# Editing a nanobody against a cyanobacterial KH domain

The target was a KH domain-containing protein from Cyanophyceae, possibly one domain of a larger chain. Its site was mostly helical, with hydrophobic side chains lying beside polar and basic ones.

Target sequence: MPDYATLTRLLIEPLVEDPASLHIDLEATCGGGRIWVRVSFDNQDKGRVFGRGGRTLTAIRQILISSALMVGQRLNVEVHNPMARPDHPSRRGDWA

Starting nanobody (VHH): EVQLVESGGGLVQAGGSLRLSCVASGITVSKSIMAWYRQPPGNERDWVATIVRSYEVYADSVKGRFTVSRDNAKNTLYLQMNSLEPEDTATYYCWDLLREIWGQGTLVTVSS

Co-folded model of the target and the binder:
């Protein structure tokens, strides 16, 4: 299985100011046939991670999805910003 | 100023090979996330390949035929295209993910 966490970090870490704010979670469902990559980072970095018209994030999704297809997996990237609201309760279980 | 300049395009027969170059200035290719895209006539830009650190990732349509690489001494990104098909006809662009910068493109025409 490709190391999706390492690849996701390589793609997104240069776009965030503080690497410690970048959290990546992986979940496999459908017996391992589907991979969920869940990403959160400081809200101040949203513009750089998404890029103009969302083009940077689209490129990142394409890279990850294509990596999964090479080994017969389907992959979804979900971006969540619990740190975008520092006083907002963190989401449990699914995103930590 | 950051610039990306593609070259190496041209007319090639189906089954042939061509190597594209993207010379970068103002950035260091080895420390960047670099990609190739292509725009077929009358169509949108399609992703072709990306290189990041030791990872090379390819679109399914070019896997096994195209190879992305770089030469750090020349600060240059390459796309080696083998077994070319008429469907590969497009303007090819290099792209820097971090800076969201495109080159001017180089035209590849594959004749049958």
């Amino acid at each position: 299985m490709p190391d999706y966490a390492t690849l996701t970090r390589l793609l997104i870490e240069p776009l965030v100011e503080d690497p410690a704010s970048l959290h990546i979670d992986l979940e496999a469902t459908c017996g391992g046939g589907r991979i969920w990559v869940r990403v959160s980072f400081d809200n101040q970095d949203k513009g750089r991670v998404f890029g103009r018209g969302g083009r940077t994030l689209t490129a990142i999704r394409q890279i990850l999805i294509s990596s999964a297809l090479m080994v017969g997996q389907r992959l979804n990237v979900e971006v969540h910003n619990p740190m975008a609201r520092p006083d907002h309760p963190s989401r449990r279980g699914d995103w930590a | 100023e950051v610039q990306l300049v593609e070259s190496g395009g041209g007319l090639v027969q189906a089954g042939g090979s061509l190597r594209l170059s993207c010379v970068a200035s103002g950035i260091t290719v080895s420390k960047s996330i670099m990609a190739w895209y292509r725009q077929p006539p009358g169509n949108e830009r399609d992703w072709v390949a990306t290189i990041v650190r030791s990872y090379e990732v390819y679109a399914d349509s070019v896997k096994g035929r195209f190879t992305v690489s770089r030469d750090n001494a020349k600060n240059t990104l390459y796309l080696q295209m083998n077994s070319l098909e008429p469907e590969d006809t497009a303007t090819y662009y290099c792209w820097d993910l971090l800076r969201e910068i495109w080159g001017q493109g180089t035209l590849v025409t594959v004749s049958s």

All structures and rankings here were computed, not measured. Each round was compared with the parent, the best design up to that point. Numbering runs sequentially along each chain, without an antibody scheme, and all edits were in the binder.

## CDR3 and target R52 and R55

In round 1, E100D ranked far higher and became the parent. In CDR3, E100 had touched target G51 and hydrogen-bonded to T56 and the backbone of R52. D100 instead formed salt bridges with target R52 and R55, so the shorter acid probably placed its charge better. Binder W95 also gained contact with R55, while binder Y55 lost target T6.

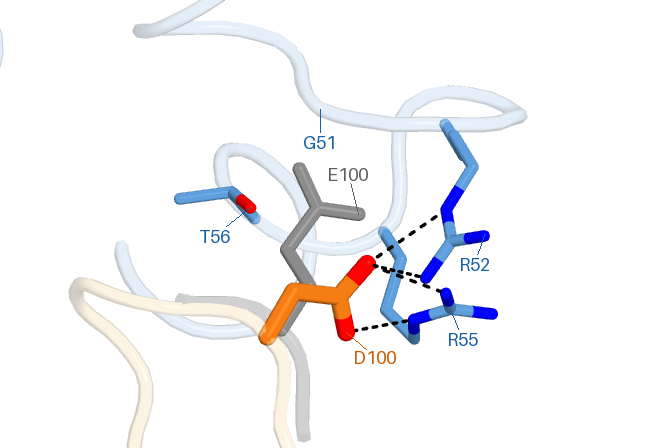
E100D, with the old side chain in gray, the new one in orange and target G51, R52, R55 and T56 in blue. Each close-up shows one of several predicted models, with close polar atoms joined by dashes; the text goes by what most predictions agree on, which may be fewer bonds.

Round 2 combined L98W and D100H and ranked far lower. Binder L98 had rested against target P14 and L15, but the variant could not be placed with confidence. Tryptophan may have been too bulky, and histidine lacked the negative charge that paired with the arginines; either could have been responsible.

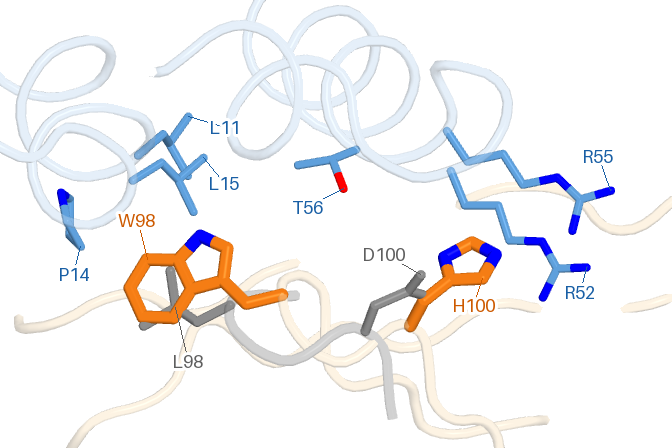
L98W and D100H with target L11, P14, L15, R52, R55 and T56.

## CDR1, CDR2 and the hydrophobic helix faces

I33W with Y55T, in round 3, also ranked far below the parent. In CDR1, I33 had met target L11, and in CDR2, Y55 had covered target L7 and L10. No reliable binding mode emerged, and possible crowding at 33 could not be separated from loss of the ring at 55.

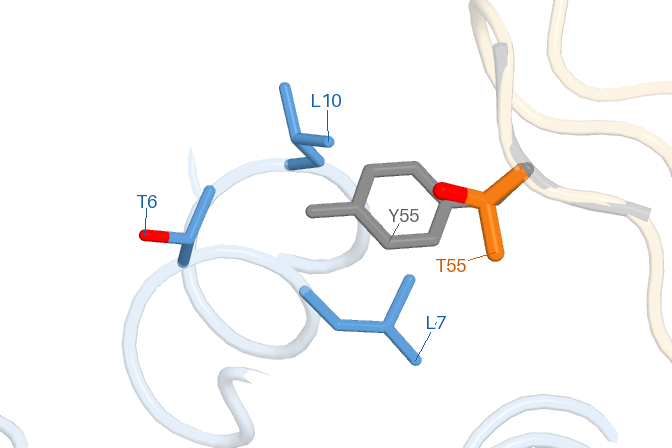
Y55T laid onto the parent's pose, with target T6, L7 and L10.

Round 4 tested R53V alone, which ranked far lower. Both arginine and valine at this CDR2 position touched target L10, so the contacts did not explain the drop.

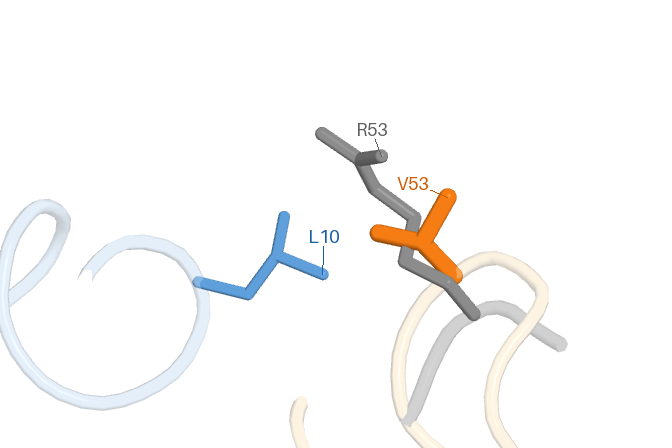
R53V beside target L10.

The round 5 pair, M34L and V57I, ranked higher and was carried forward. CDR1 position 34 had no consistent target contact before or after. In CDR2, V57 had lain against target I63 and S66; the larger I57 kept both and reached L7 and S67. Binder V52 also picked up target L7, L10 and L11. Fuller hydrophobic packing was a plausible cause, though an indirect effect of M34L remained possible.

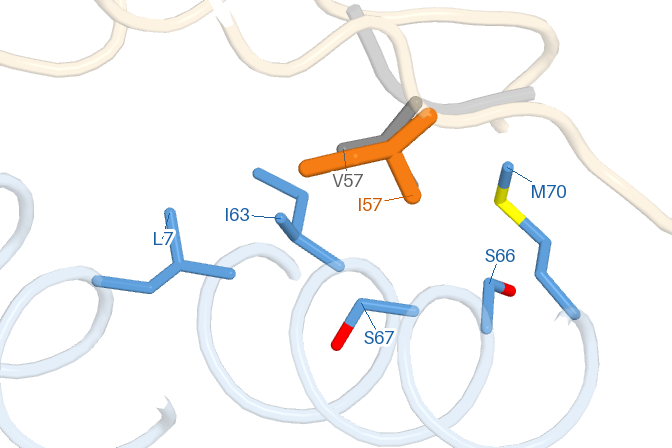
V57I among target L7, I63, S66, S67 and M70.

## CDR3 and its CDR2 neighbors

In round 6, W95N with D100L ranked about level with the parent, which was retained. In CDR3, W95 had lain against target R55 and A59, and D100 had paired with R55. The variant adopted a different pose, with N95 against target M70 and L100 against S66 and M70. The tie therefore said little about whether the original pose could spare either residue.

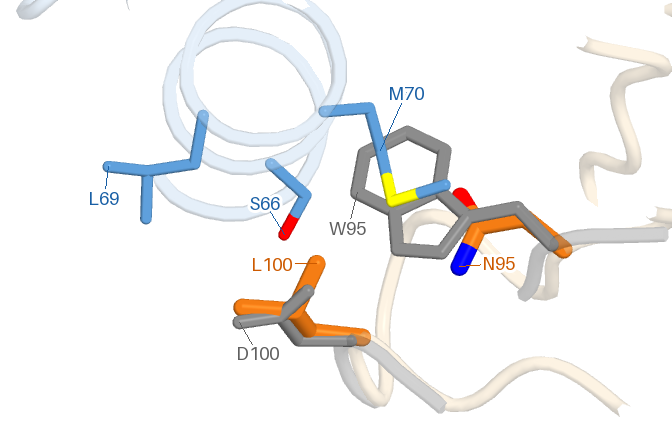
D100L and W95N near target S66, L69 and M70, with the old binder laid onto the new pose.

E56L and L98V ranked higher in round 7, and this variant became the parent. In CDR2, E56 had only grazed target M70, and L56 made no lasting contact. V98 met target P14 and L15, as leucine had. Binder V52 lost target L7 and L11, and binder I57 lost L7. These contacts offered no clear reason for the gain, and neither edit could be credited alone.

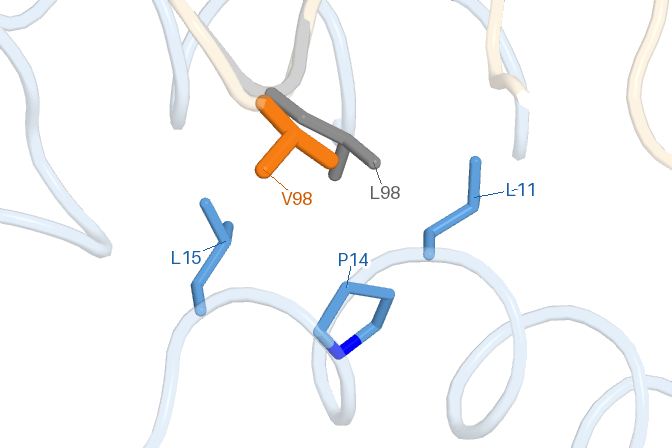
L98V with target L11, P14 and L15.

Round 8, L97N, ranked far lower. In CDR3, L97 had pressed against target T56, whereas the asparagine variant had no dependable pose. The two side chains are similar in size, which suggested that a polar amide suited this largely hydrophobic part of the target poorly.

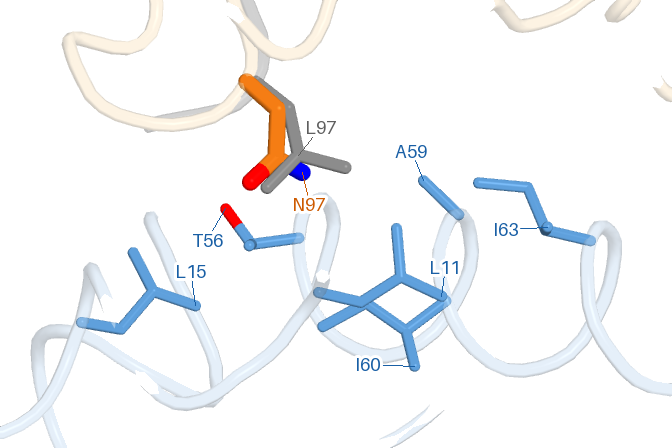
L97N laid onto the parent's pose, among target L11, L15, T56, A59, I60 and I63.

Round 9 paired I33V with W95K and fell far down the ranking. The parent's I33 had touched target L11 and its W95 had covered R55 and A59; the variant's placement was uncertain. Valine offered less hydrophobic surface, and lysine would have put a positive charge near target R55. Both may have contributed.

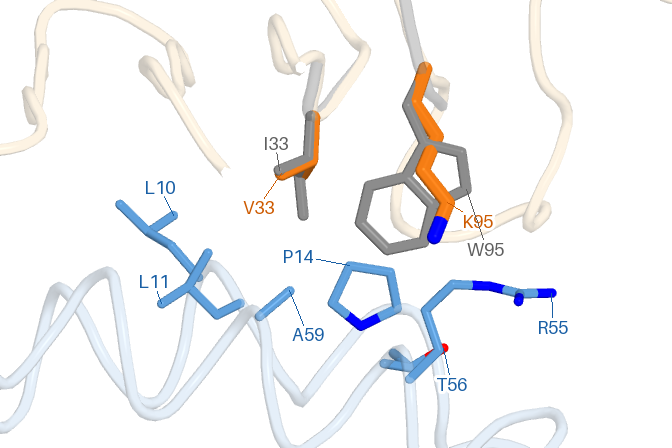
I33V and W95K laid onto the parent's pose, with target L10, L11, P14, R55, T56 and A59.

## Aromatic side chains in and around CDR2

Y58F left the ranking essentially unchanged in round 10 and was not kept. Either ring at this CDR2 position only brushed target S66, so the hydroxyl appeared to add little.

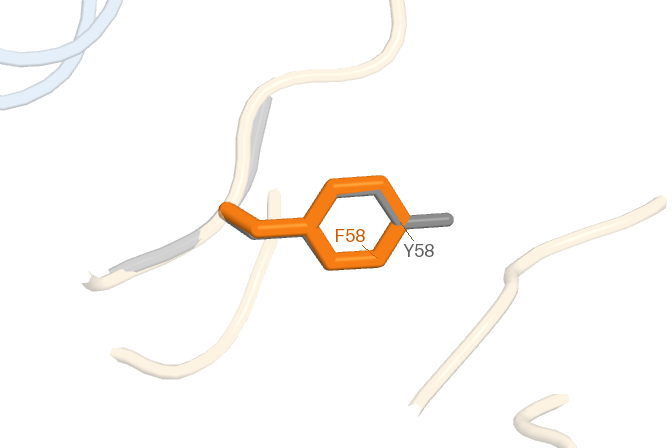
Y58F, with no target residue close enough to be drawn.

In round 11, Y55H ranked about the same as the parent, which stayed in place. Histidine kept target L7 but lost L10, while binder V52 gained target L11 and framework K63 gained target M70. A smaller ring seemed sufficient, perhaps helped by those other contacts.

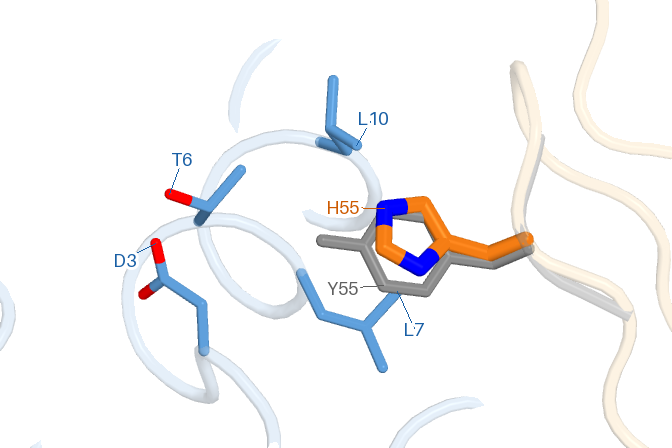
Y55H with target D3, T6, L7 and L10.

Y58G together with L97G ranked far lower in round 12. The edits removed a ring at the fringe of target S66 and the leucine against target T56, and no convincing pose remained. Round 8 made L97G a reasonable suspect, but glycine at 58 could also have loosened the binder's backbone.

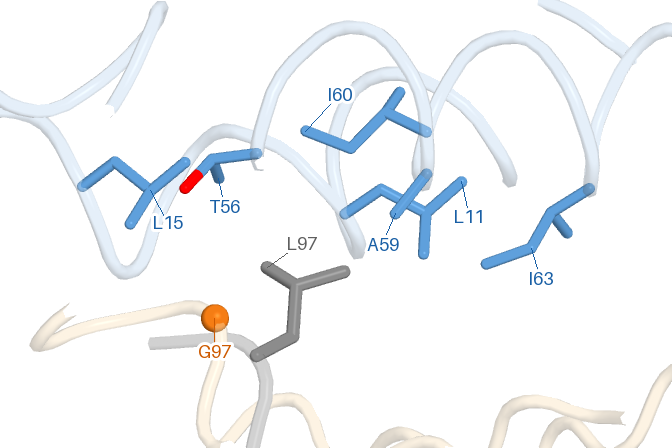
L97G among target L11, L15, T56, A59, I60 and I63.

Round 13 introduced V52Y and W95Y, and the result ranked far beneath the parent. Binder V52 had sat against target L10, and W95 against R55 and A59. With the variant's pose unresolved, crowding at 52 and reduced coverage at 95 were both only possibilities.

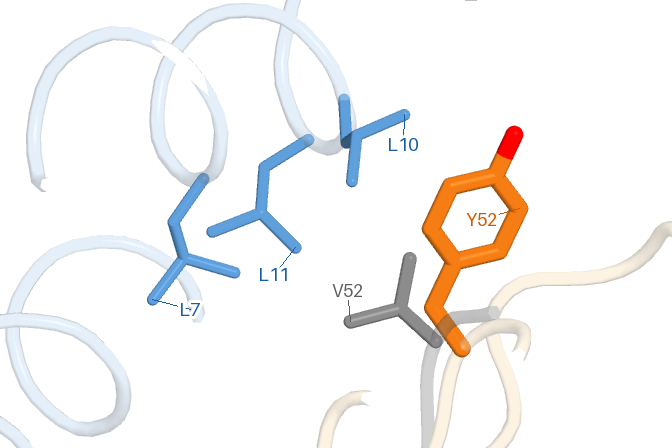
V52Y laid onto the parent's pose, beside target L7, L10 and L11.

## The central helix and the CDR3 contacts

T50Y with D100S ranked far lower in round 14. In CDR2, T50 had touched target I63; tyrosine added A59 and Q62, and binder V52 gained target L11. However, S100 merely skimmed target T56, with no salt bridges to R52 or R55. Framework W47 also lost target I63 and S66, and binder I57 lost S66. The new packing apparently did not offset the missing charge pairs, the displaced neighbors, or both.

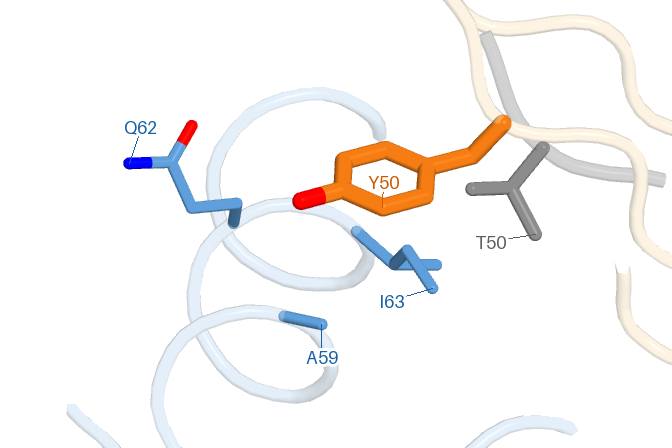
T50Y against target A59, Q62 and I63.

Round 15, Y55T with V98L, ranked far lower as well. Binder T55 had no stable contact where tyrosine had covered target L7 and L10, while L98 kept P14 and L15. Earlier parents had carried L98, so losing the ring was the likelier cause, although the reversion may have cost something too.

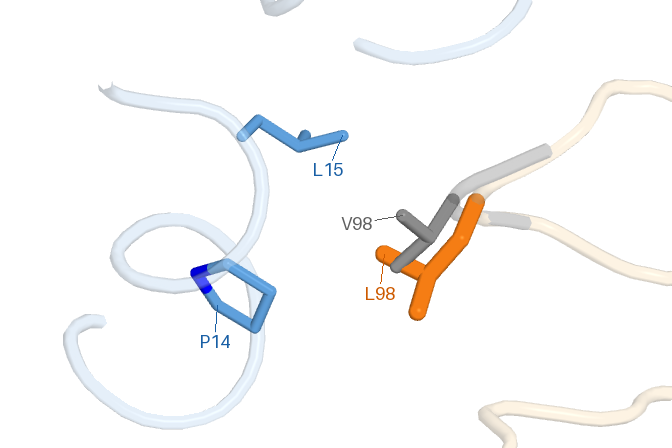
V98L beside target P14 and L15.

On its own, W95S ranked far below the parent in round 16. Serine replaced the broad ring that had covered target R55 and A59, and the binder was no longer placed reliably. This suggested that the parent's pose depended on that packing, consistent with the move to another pose in round 6.

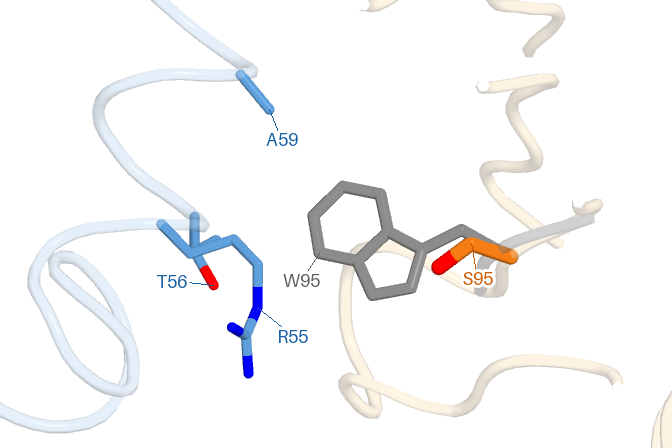
W95S laid onto the parent's pose, with target R55, T56 and A59.

In round 17, L97V and D100P ranked far lower. Valine shortened the side chain that had met target T56, and proline removed the acid paired with R52 and R55 while constraining the CDR3 backbone. The variant had no trustworthy pose, and the two effects could not be separated.

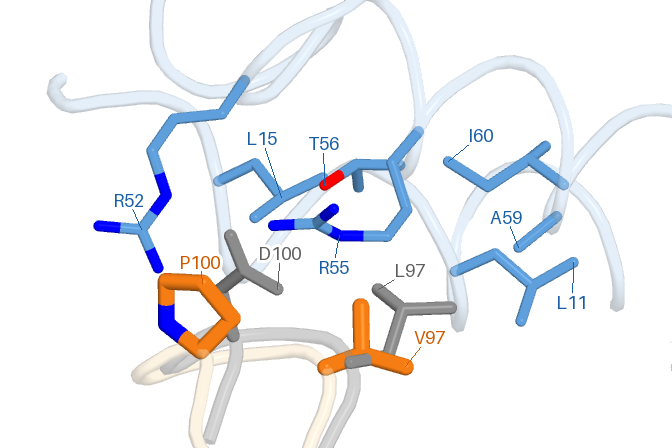
L97V and D100P laid onto the parent's pose, with target L11, L15, R52, R55, T56, A59 and I60.

## The whole interface

The best design was the round 7 variant, carrying M34L, E56L, V57I, L98V and E100D. It ranked far higher than the start, and its interface was predicted with confidence.

Final sequence: EVQLVESGGGLVQAGGSLRLSCVASGITVSKSILAWYRQPPGNERDWVATIVRSYLIYADSVKGRFTVSRDNAKNTLYLQMNSLEPEDTATYYCWDLVRDIWGQGTLVTVSS

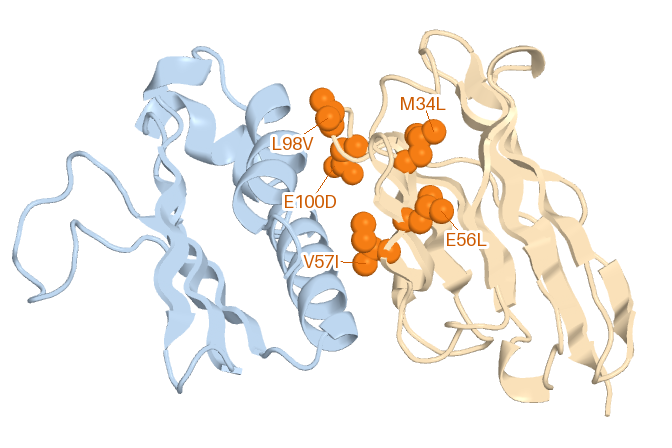
The final complex, with the target in pale blue, the binder in pale orange and side chains that differ from the start as orange spheres.

For this pose, the predictions favored a short acid, D100, facing target R52 and R55; a large aromatic, W95, over R55 and A59; and a hydrophobic L97 against T56. They also favored keeping R53 beside target L10, for reasons the contacts left open. Single edits supported each of these choices.

Evidence from paired edits pointed to a ring at binder 55 near target L7, where tyrosine and histidine ranked alike, and to branched aliphatic residues elsewhere: I57 on target I63 and S66, and V98 on P14 and L15. Binder I33, W47, T50 and V52 completed the packing, though none was tested alone.

The predictions argued against small or polar replacements at 95, a polar residue at 97 and loss of the charge at 100, unless the binder found another pose. Bulky aromatics at 33, 50, 52 or 98 also warranted caution, although each appeared only alongside a second edit.